The target was a murein L,D-transpeptidase catalytic domain family protein from *Sphingorhabdus*, possibly one domain of a longer chain, with the sequence: MHKSRIRNHDLIALADFSKPSRDPRFYIVDLRNGSSAHYLVAHGKGSDPSHSGWVQNFSNVHGSEATSAGSYLVSDTYIGQYGESRRLIGLDPQNDQAEARAIVIHPAWYVNQSLIHDQGKIGRSQGCFAFAKNDINVILERVAPGCLLYADKV

The binder was a nanobody of 126 residues, which began as: EVQLVESGGGLVQAGDSLRLSCTASGRTSSIYLVAWFRQAPGKEREFVSVIEWGDGMTDYADSVRGRFSISADSAKNTVYLQMNSLKPEDTAVYYCAVTRKFDVLYPSKASVYDHWGQGTQVTVSS

Predicted complex (target, then binder):
Amino acid sequence: MHKSRIRNHDLIALADFSKPSRDPRFYIVDLRNGSSAHYLVAHGKGSDPSHSGWVQNFSNVHGSEATSAGSYLVSDTYIGQYGESRRLIGLDPQNDQAEARAIVIHPAWYVNQSLIHDQGKIGRSQGCFAFAKNDINVILERVAPGCLLYADKV
Amino acid sequence: EVQLVESGGGLVQAGDSLRLSCTASGRTSSIYLVAWFRQAPGKEREFVSVIEWGDGMTDYADSVRGRFSISADSAKNTVYLQMNSLKPEDTAVYYCAVTRKFDVLYPSKASVYDHWGQGTQVTVSS
Repeated sequence: MHKSRIRNHDLIALADFSKPSRDPRFYIVDLRNGSSAHYLVAHGKGSDPSHSGWVQNFSNVHGSEATSAGSYLVSDTYIGQYGESRRLIGLDPQNDQAEARAIVIHPAWYVNQSLIHDQGKIGRSQGCFAFAKNDINVILERVAPGCLLYADKV
Repeated sequence: EVQLVESGGGLVQAGDSLRLSCTASGRTSSIYLVAWFRQAPGKEREFVSVIEWGDGMTDYADSVRGRFSISADSAKNTVYLQMNSLKPEDTAVYYCAVTRKFDVLYPSKASVYDHWGQGTQVTVSS
């Protein structure tokens, strides 16, 4: 996949999966001034089978329910079962099945501070990048189509 | 087919505790969420609490957060609702409900749930 498809160069989104799910490990970085905002993000069940709260592995395999590492092109929005959701296109060999696996940005009921206080972690997705319902509008507004989203252990 | 039986209701005084149980039988595989709802006379049915079967993620209505606790015993196919510091406003019929759907955004919506129990009465006197 060609990274030249990235058309928004003012902003980058980073998911740092070296950190546990209880930490705000998703960063929106404004490249014009260096400021950043950080948010909770869930990882896939297949990346953390014991539900430790830490990503243990990445996978691009269909049906793995795992998060895939690598660069993503943020694509268009649609209204689905989750409400407003954002499509992602994998740009690297290790995530090039993202569209076929329906990996998207979406809201989730299992991402919130109450769970962190009560259980020390948040829930897991089936491989998607899932955000708190209170955060999803800001995420979708700022991480617009044409942006780069990069996911790895950083 | 899954079948749900609630138990543990009764008459208590304000400030008391009760523990409700919801035991699932029949086709219990692939259950995703188990929730408690309640309905007071003359009011709409309202969400109380939910637990994700297996992973144990939970949520609560604001009116019960901090006083109620939901838990599961998968070996017994049973979900519990521990109700502490009960108030007269908690008086209602409490219903257990389940869904197998994984694509749930709002577990607080009754329309999410496919199967419902018969309910158990909780009455809190002042």

Residues were numbered sequentially along each chain, not by an antibody scheme. Enzymes of this family cross-link the peptidoglycan of bacterial cell walls. Both the structures of the complexes and the effects on binding were computed; neither was measured.

The modelled site was made largely of target loops, with W109 at its centre. Y32 and L33 in CDR1, E52, M57 and D59 in CDR2, and P107 in CDR3 all met this tryptophan. To one side, CDR2 faced a polar, charged patch formed by the target's K45, H51, E65, Q119 and R124. To the other, D103, L105 and Y106 of CDR3 lay against the target's Q81, Y82, P107 and K133. Since both chains had a P107, each is identified by its chain where confusion could arise. Each candidate below was compared with the parent sequence, meaning the best design reached by that point.

The first candidate carried D59W, in CDR2. In the parent sequence, D59 was a small acidic residue resting against the target's W109. What D59W was predicted to do to binding was weaken it, by a large margin, and the parent sequence was kept. W59 still met W109 and also reached N112, but the neighbouring M57 lost its contact with I122. The bulk of the indole may have disturbed that neighbour, although the contacts alone do not account for so large a loss.

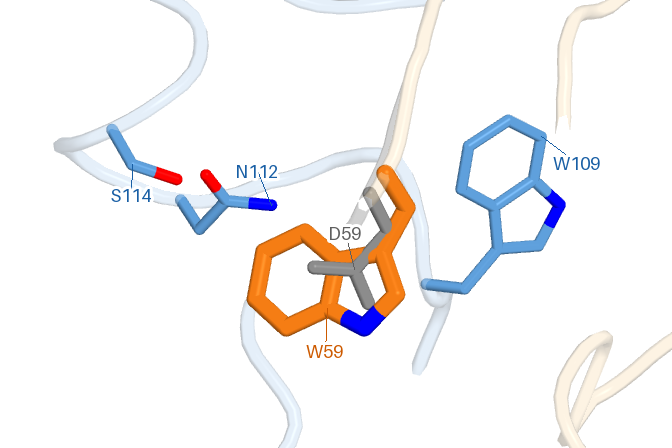
Close-up of D59W beside the target's W109, N112 and S114, with the old side chain in gray, the new one in orange and the target's residues in blue. These views use one predicted model apiece and draw its polar contacts as dashes; a bond that most other predictions lack is treated as absent in the text.

The next candidate carried L33M, in CDR1, where L33 lay against W109 of the target. For L33M, predicted binding went down plainly, and the mutation was not carried forward. M33 kept the same contact with W109, so the contacts do not explain the result. Methionine is more flexible than leucine, which may have made the packing less favourable.

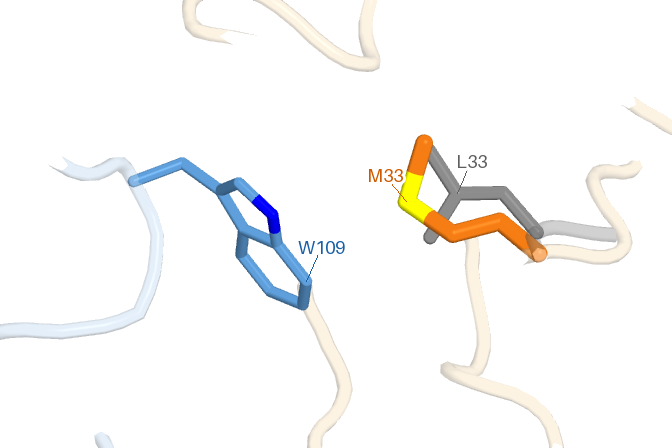
Close-up of L33M beside the target's W109.

T58I replaced a CDR2 threonine that was hydrogen-bonded to the target's Q119. With T58I present, the binder's hold on the target was predicted to loosen, a plain loss, and T58 was retained. I58 made only marginal contact with L115 and Q119, and D59 no longer touched W109. Isoleucine has no polar group in its side chain, so the loss of the hydrogen bond to Q119 probably contributed.

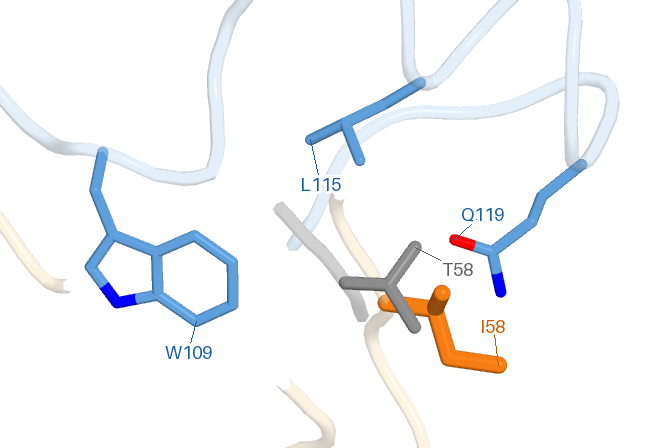
Close-up of T58I beside the target's W109, L115 and Q119.

M57D was made at the centre of CDR2. M57 had the broadest contact of any binder residue, touching H51, W109, L115, I122 and G123 of the target. Against the parent sequence, the M57D candidate lost plainly on predicted affinity and was set aside. D57 touched only L115 and formed a hydrogen bond to Q119, while the bonds from G56 and T58 to that same glutamine disappeared. D55 gained a salt bridge with K45, and L105 a contact with A108, but neither made up the difference. A short, charged side chain was probably a poor substitute for a long nonpolar one in this pocket.

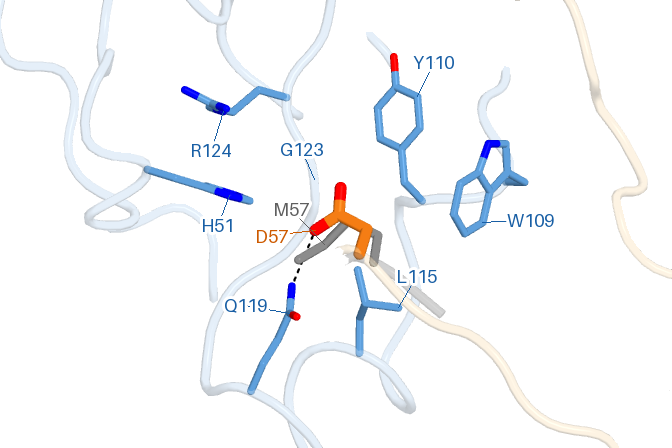
Close-up of M57D among target residues including H51, W109, L115, Q119 and G123.

L33E returned to the CDR1 leucine that lay against W109, this time introducing an acid. What L33E was predicted to do to binding was weaken it severely, so L33 stayed in place. The position of E33 in the complex could not be predicted with confidence, and no contact can be assigned to it. A negative charge would be expected to suit the nonpolar face of a tryptophan poorly.

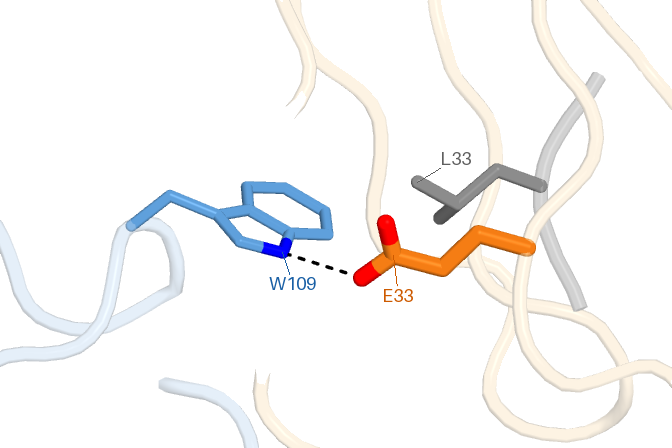
Close-up of L33E beside the target's W109.

Y32D altered the neighbouring CDR1 residue, a tyrosine hydrogen-bonded to the target's W109. For Y32D, predicted binding fell plainly, and the parent sequence again stood. D32 made no lasting contact with the target. L33 also came away from W109, M57 from I122, and T58 lost its hydrogen bond to Q119. The loss of the tyrosine's hydrogen bond was a likely factor, although several other contacts changed with it.

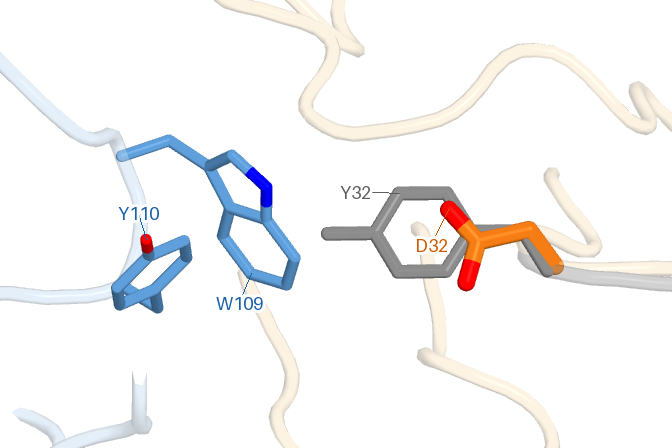
Close-up of Y32D beside the target's W109 and Y110.

Y32L tested a nonpolar side chain at the same position, again in place of the tyrosine bonded to W109. With Y32L present, the binder's hold was predicted to loosen greatly, and Y32 was kept. L32 found no stable partner on the target, and L33 once more lost W109. As with Y32D, the hydrogen bond to W109 was gone, which probably mattered. Why leucine fared worse than aspartate is not evident from the contacts.

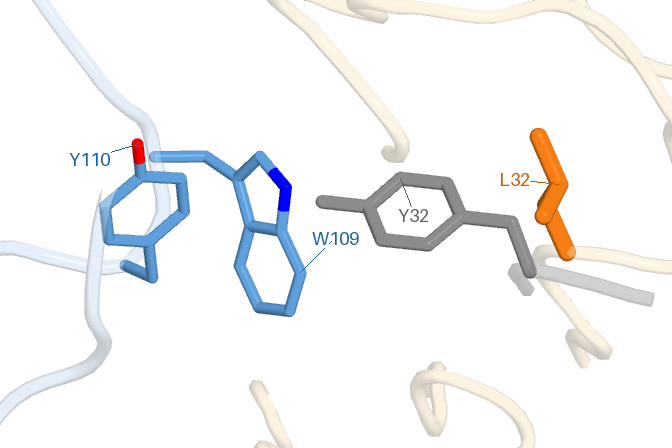
Close-up of Y32L beside the target's W109 and Y110.

D55R reversed the charge of a CDR2 residue. D55 had touched H51 and formed a salt bridge with R124 of the target. Against the parent sequence, the D55R candidate won plainly on predicted affinity, and it became the new parent sequence. R55 formed a salt bridge with E65, and its side chain bonded to the backbone of R124 and S125, while its own backbone bonded to H51 and R124. It also lay along K45, despite the like charge. E52 lost its salt bridge with K45, and D59 moved from W109 to L115. The gain probably came from a long, basic side chain that could reach the acidic E65.

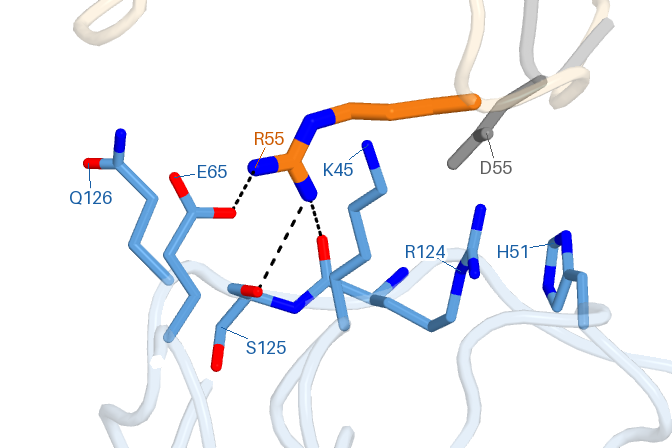
Close-up of D55R among the target's K45, H51, E65, R124, S125 and Q126.

With R55 in place, M57Y was tried at the central CDR2 position, where M57 now touched H51, L115, Q119, I122 and G123 of the target. What M57Y was predicted to do to binding was weaken it, again by a large margin, and M57 remained. No reliable placement was obtained for Y57, so its contacts are unknown. A rigid aromatic ring may simply not fit where the slimmer, flexible methionine did.

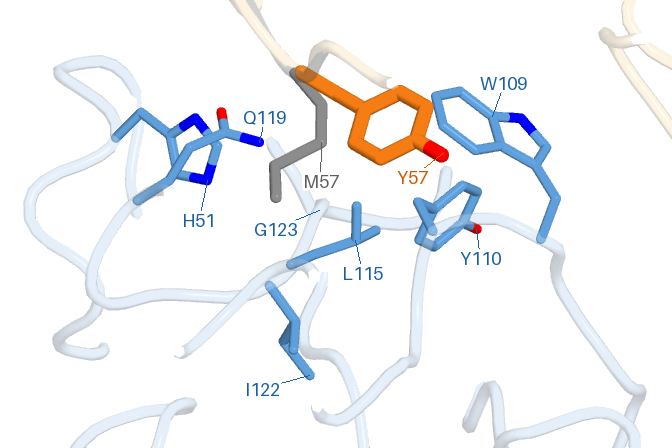
Close-up of M57Y, laid onto the earlier design's pose, among target residues including H51, W109, L115, Q119 and I122.

R55H shortened the newly introduced arginine, which held E65 by a salt bridge and the backbone of R124 and S125 by hydrogen bonds. For R55H, predicted binding went down plainly, and R55 was retained. H55 kept the hydrogen bonds made by its own backbone to H51 and R124, but every side-chain contact was lost. E52 regained its salt bridge with K45 and lost W109. Histidine is shorter than arginine and usually carries little charge, which probably left the acidic E65 unanswered.

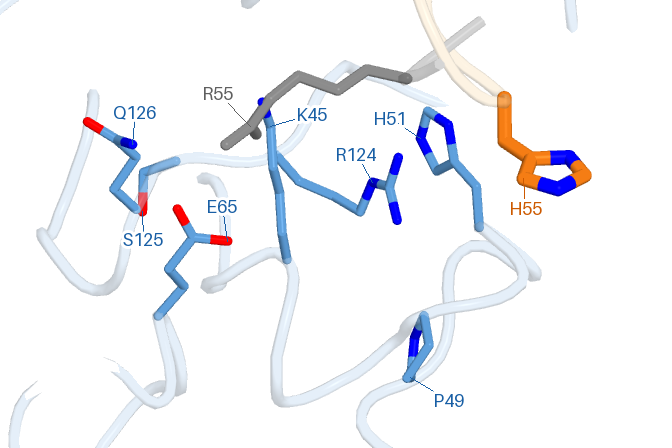
Close-up of R55H among target residues including K45, H51, E65, R124 and S125.

R55K kept the positive charge at this position but replaced the arginine's broad head group, with its links to E65, R124 and S125, by a single amine. With R55K present, the binder's hold was predicted to stay about the same, and the parent sequence was left unchanged. K55 touched S50 and kept its backbone hydrogen bonds to H51 and R124, but the salt bridge with E65 was not seen. A long, positively charged side chain therefore seemed to suffice here, without that exact set of contacts.

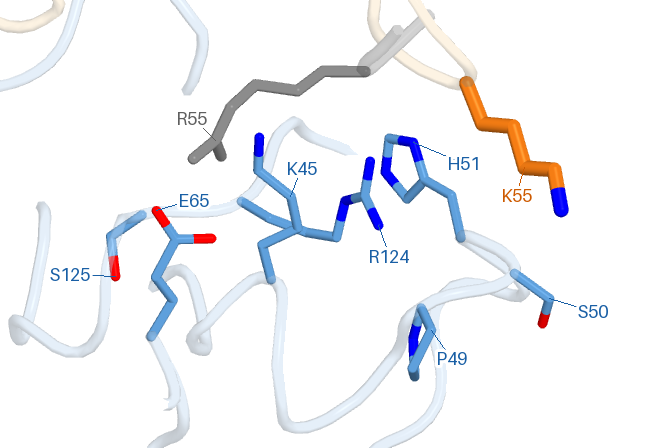
Close-up of R55K among target residues including K45, S50, H51, E65 and R124.

L105F moved to CDR3. L105 lay against P107 and K133 of the target, and its backbone was hydrogen-bonded to K133. Against the parent sequence, the L105F candidate lost heavily on predicted affinity and was discarded. F105 still touched P107 and K133 and added Y82, but the backbone hydrogen bond to K133 was missing. The larger ring may have shifted the loop enough to break that bond, so that extra contact brought no benefit.

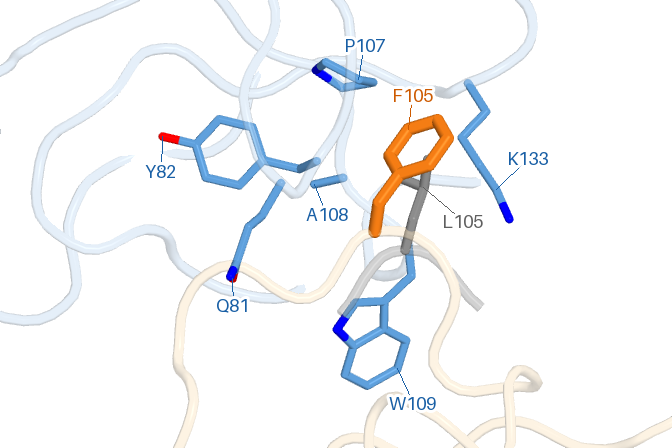
Close-up of L105F among target residues including Y82, P107, A108, W109 and K133.

V104G removed the side chain of the adjacent CDR3 valine, which made only slight contact with the target's W109. What V104G was predicted to do to binding was weaken it greatly, and V104 was kept. The model gave no trustworthy position for G104. Since V104 touched so little, the loss was probably not one of contact alone; glycine makes a backbone more flexible, and the loop may have become less ordered.

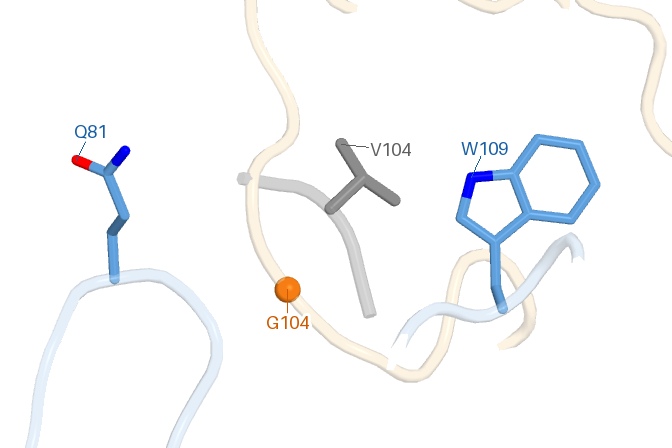
Close-up of V104G beside the target's Q81 and W109.

P107M changed the binder's own P107, the CDR3 proline that lay against W109 of the target. For P107M, predicted binding dropped sharply, and the proline stayed. M107 could not be placed with confidence. Methionine is nonpolar too, so polarity is unlikely to be the cause; the loss of proline's rigidity is a more plausible one.

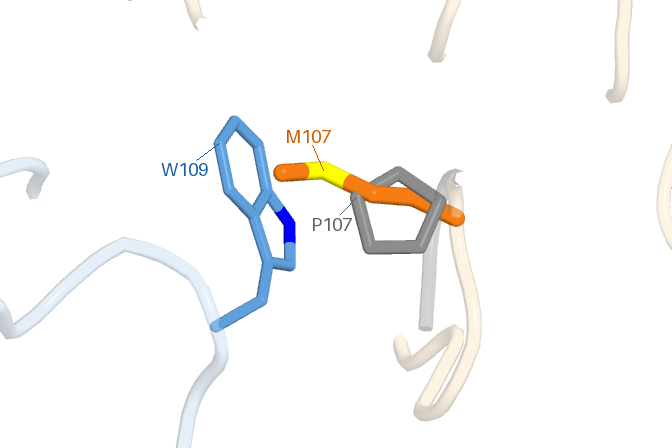
Close-up of P107M, laid onto the earlier design's pose, beside the target's W109.

M57F tested an aromatic ring without a hydroxyl at the central CDR2 position, where M57 touched H51, L115, Q119, I122 and G123. With M57F present, the binder's hold was predicted to loosen greatly, and M57 was again retained. F57, like Y57, had no dependable predicted position. Since the two failed alike, the tyrosine's hydroxyl was probably not the main difficulty, and the bulk of the ring remained the likelier one.

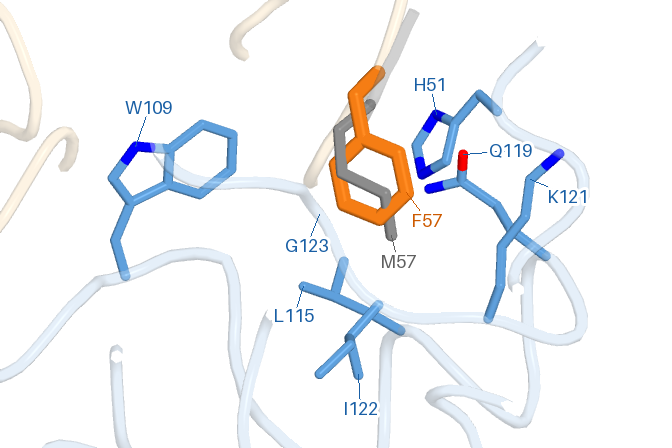
Close-up of M57F among target residues including H51, W109, L115, Q119 and I122.

T58Y placed a large, polar aromatic residue where T58 was hydrogen-bonded to Q119 through both its backbone and its side chain. Against the parent sequence, the T58Y candidate won plainly on predicted affinity, and it replaced that sequence as the parent. Y58 kept the backbone hydrogen bond and laid its side chain against Q119, while F102 in CDR3 gained a contact with S125. The larger surface offered to Q119 probably compensated for the lost side-chain hydrogen bond.

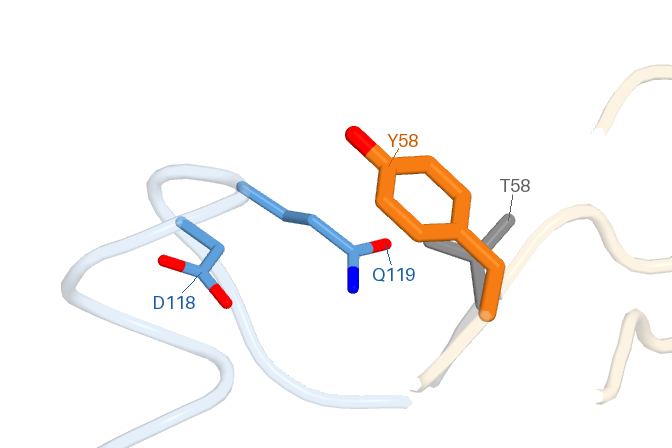
Close-up of T58Y beside the target's D118 and Q119.

L105I exchanged the CDR3 leucine, which touched P107 and K133 of the target and held K133 by a backbone hydrogen bond, for its branched isomer. What L105I was predicted to do to binding was weaken it plainly, and the mutation was rejected. I105 touched Y82, P107 and K133, but the backbone bond to K133 was again absent. R55 also lost K45 and its bond to the backbone of S125, and F102 lost S125. The change of shape may have disturbed the loop, as the larger phenylalanine had appeared to.

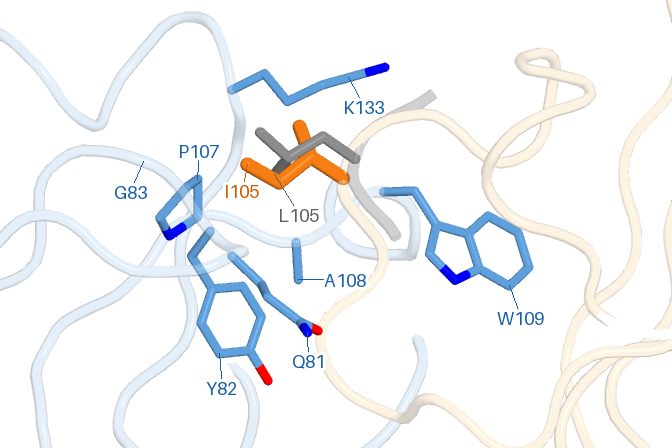
Close-up of L105I among target residues including Y82, P107, A108, W109 and K133.

The best design overall was therefore the starting nanobody with D55R/T58Y, predicted to bind plainly better than it had at the outset: EVQLVESGGGLVQAGDSLRLSCTASGRTSSIYLVAWFRQAPGKEREFVSVIEWGRGMYDYADSVRGRFSISADSAKNTVYLQMNSLKPEDTAVYYCAVTRKFDVLYPSKASVYDHWGQGTQVTVSS

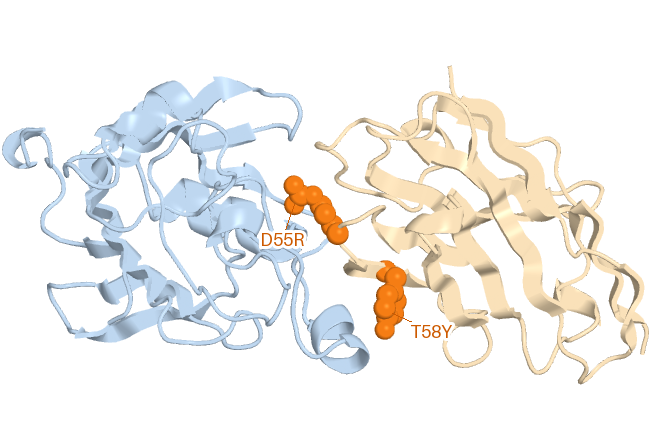
The whole final complex, with the target in pale blue, the binder in pale orange and the side chains that differ from the start shown as orange spheres.

Taken together, the predictions favoured a binder that closed around the target's W109 and answered the charged patch beside it. In CDR1, they favoured tyrosine at position 32 and leucine at 33, and an acid was unfavourable at either. In CDR2, position 55 called for a long, basic side chain near E65, arginine and lysine being about equal, whereas aspartate and histidine were weaker. Position 57 called for the slim, nonpolar methionine, and both aromatic rings and a short acid were best avoided there. Position 58 favoured tyrosine against Q119 over threonine, with isoleucine the poorest fit. At 59, the small aspartate was preferred to tryptophan, for reasons that remained unclear. In CDR3, valine at 104, leucine at 105 and proline at 107 were each preferred to the alternatives tried, which suggests a loop whose shape mattered as much as its contacts. Added bulk or new contacts were no guarantee of a gain: they accompanied one at position 58 but losses at 59 and 105.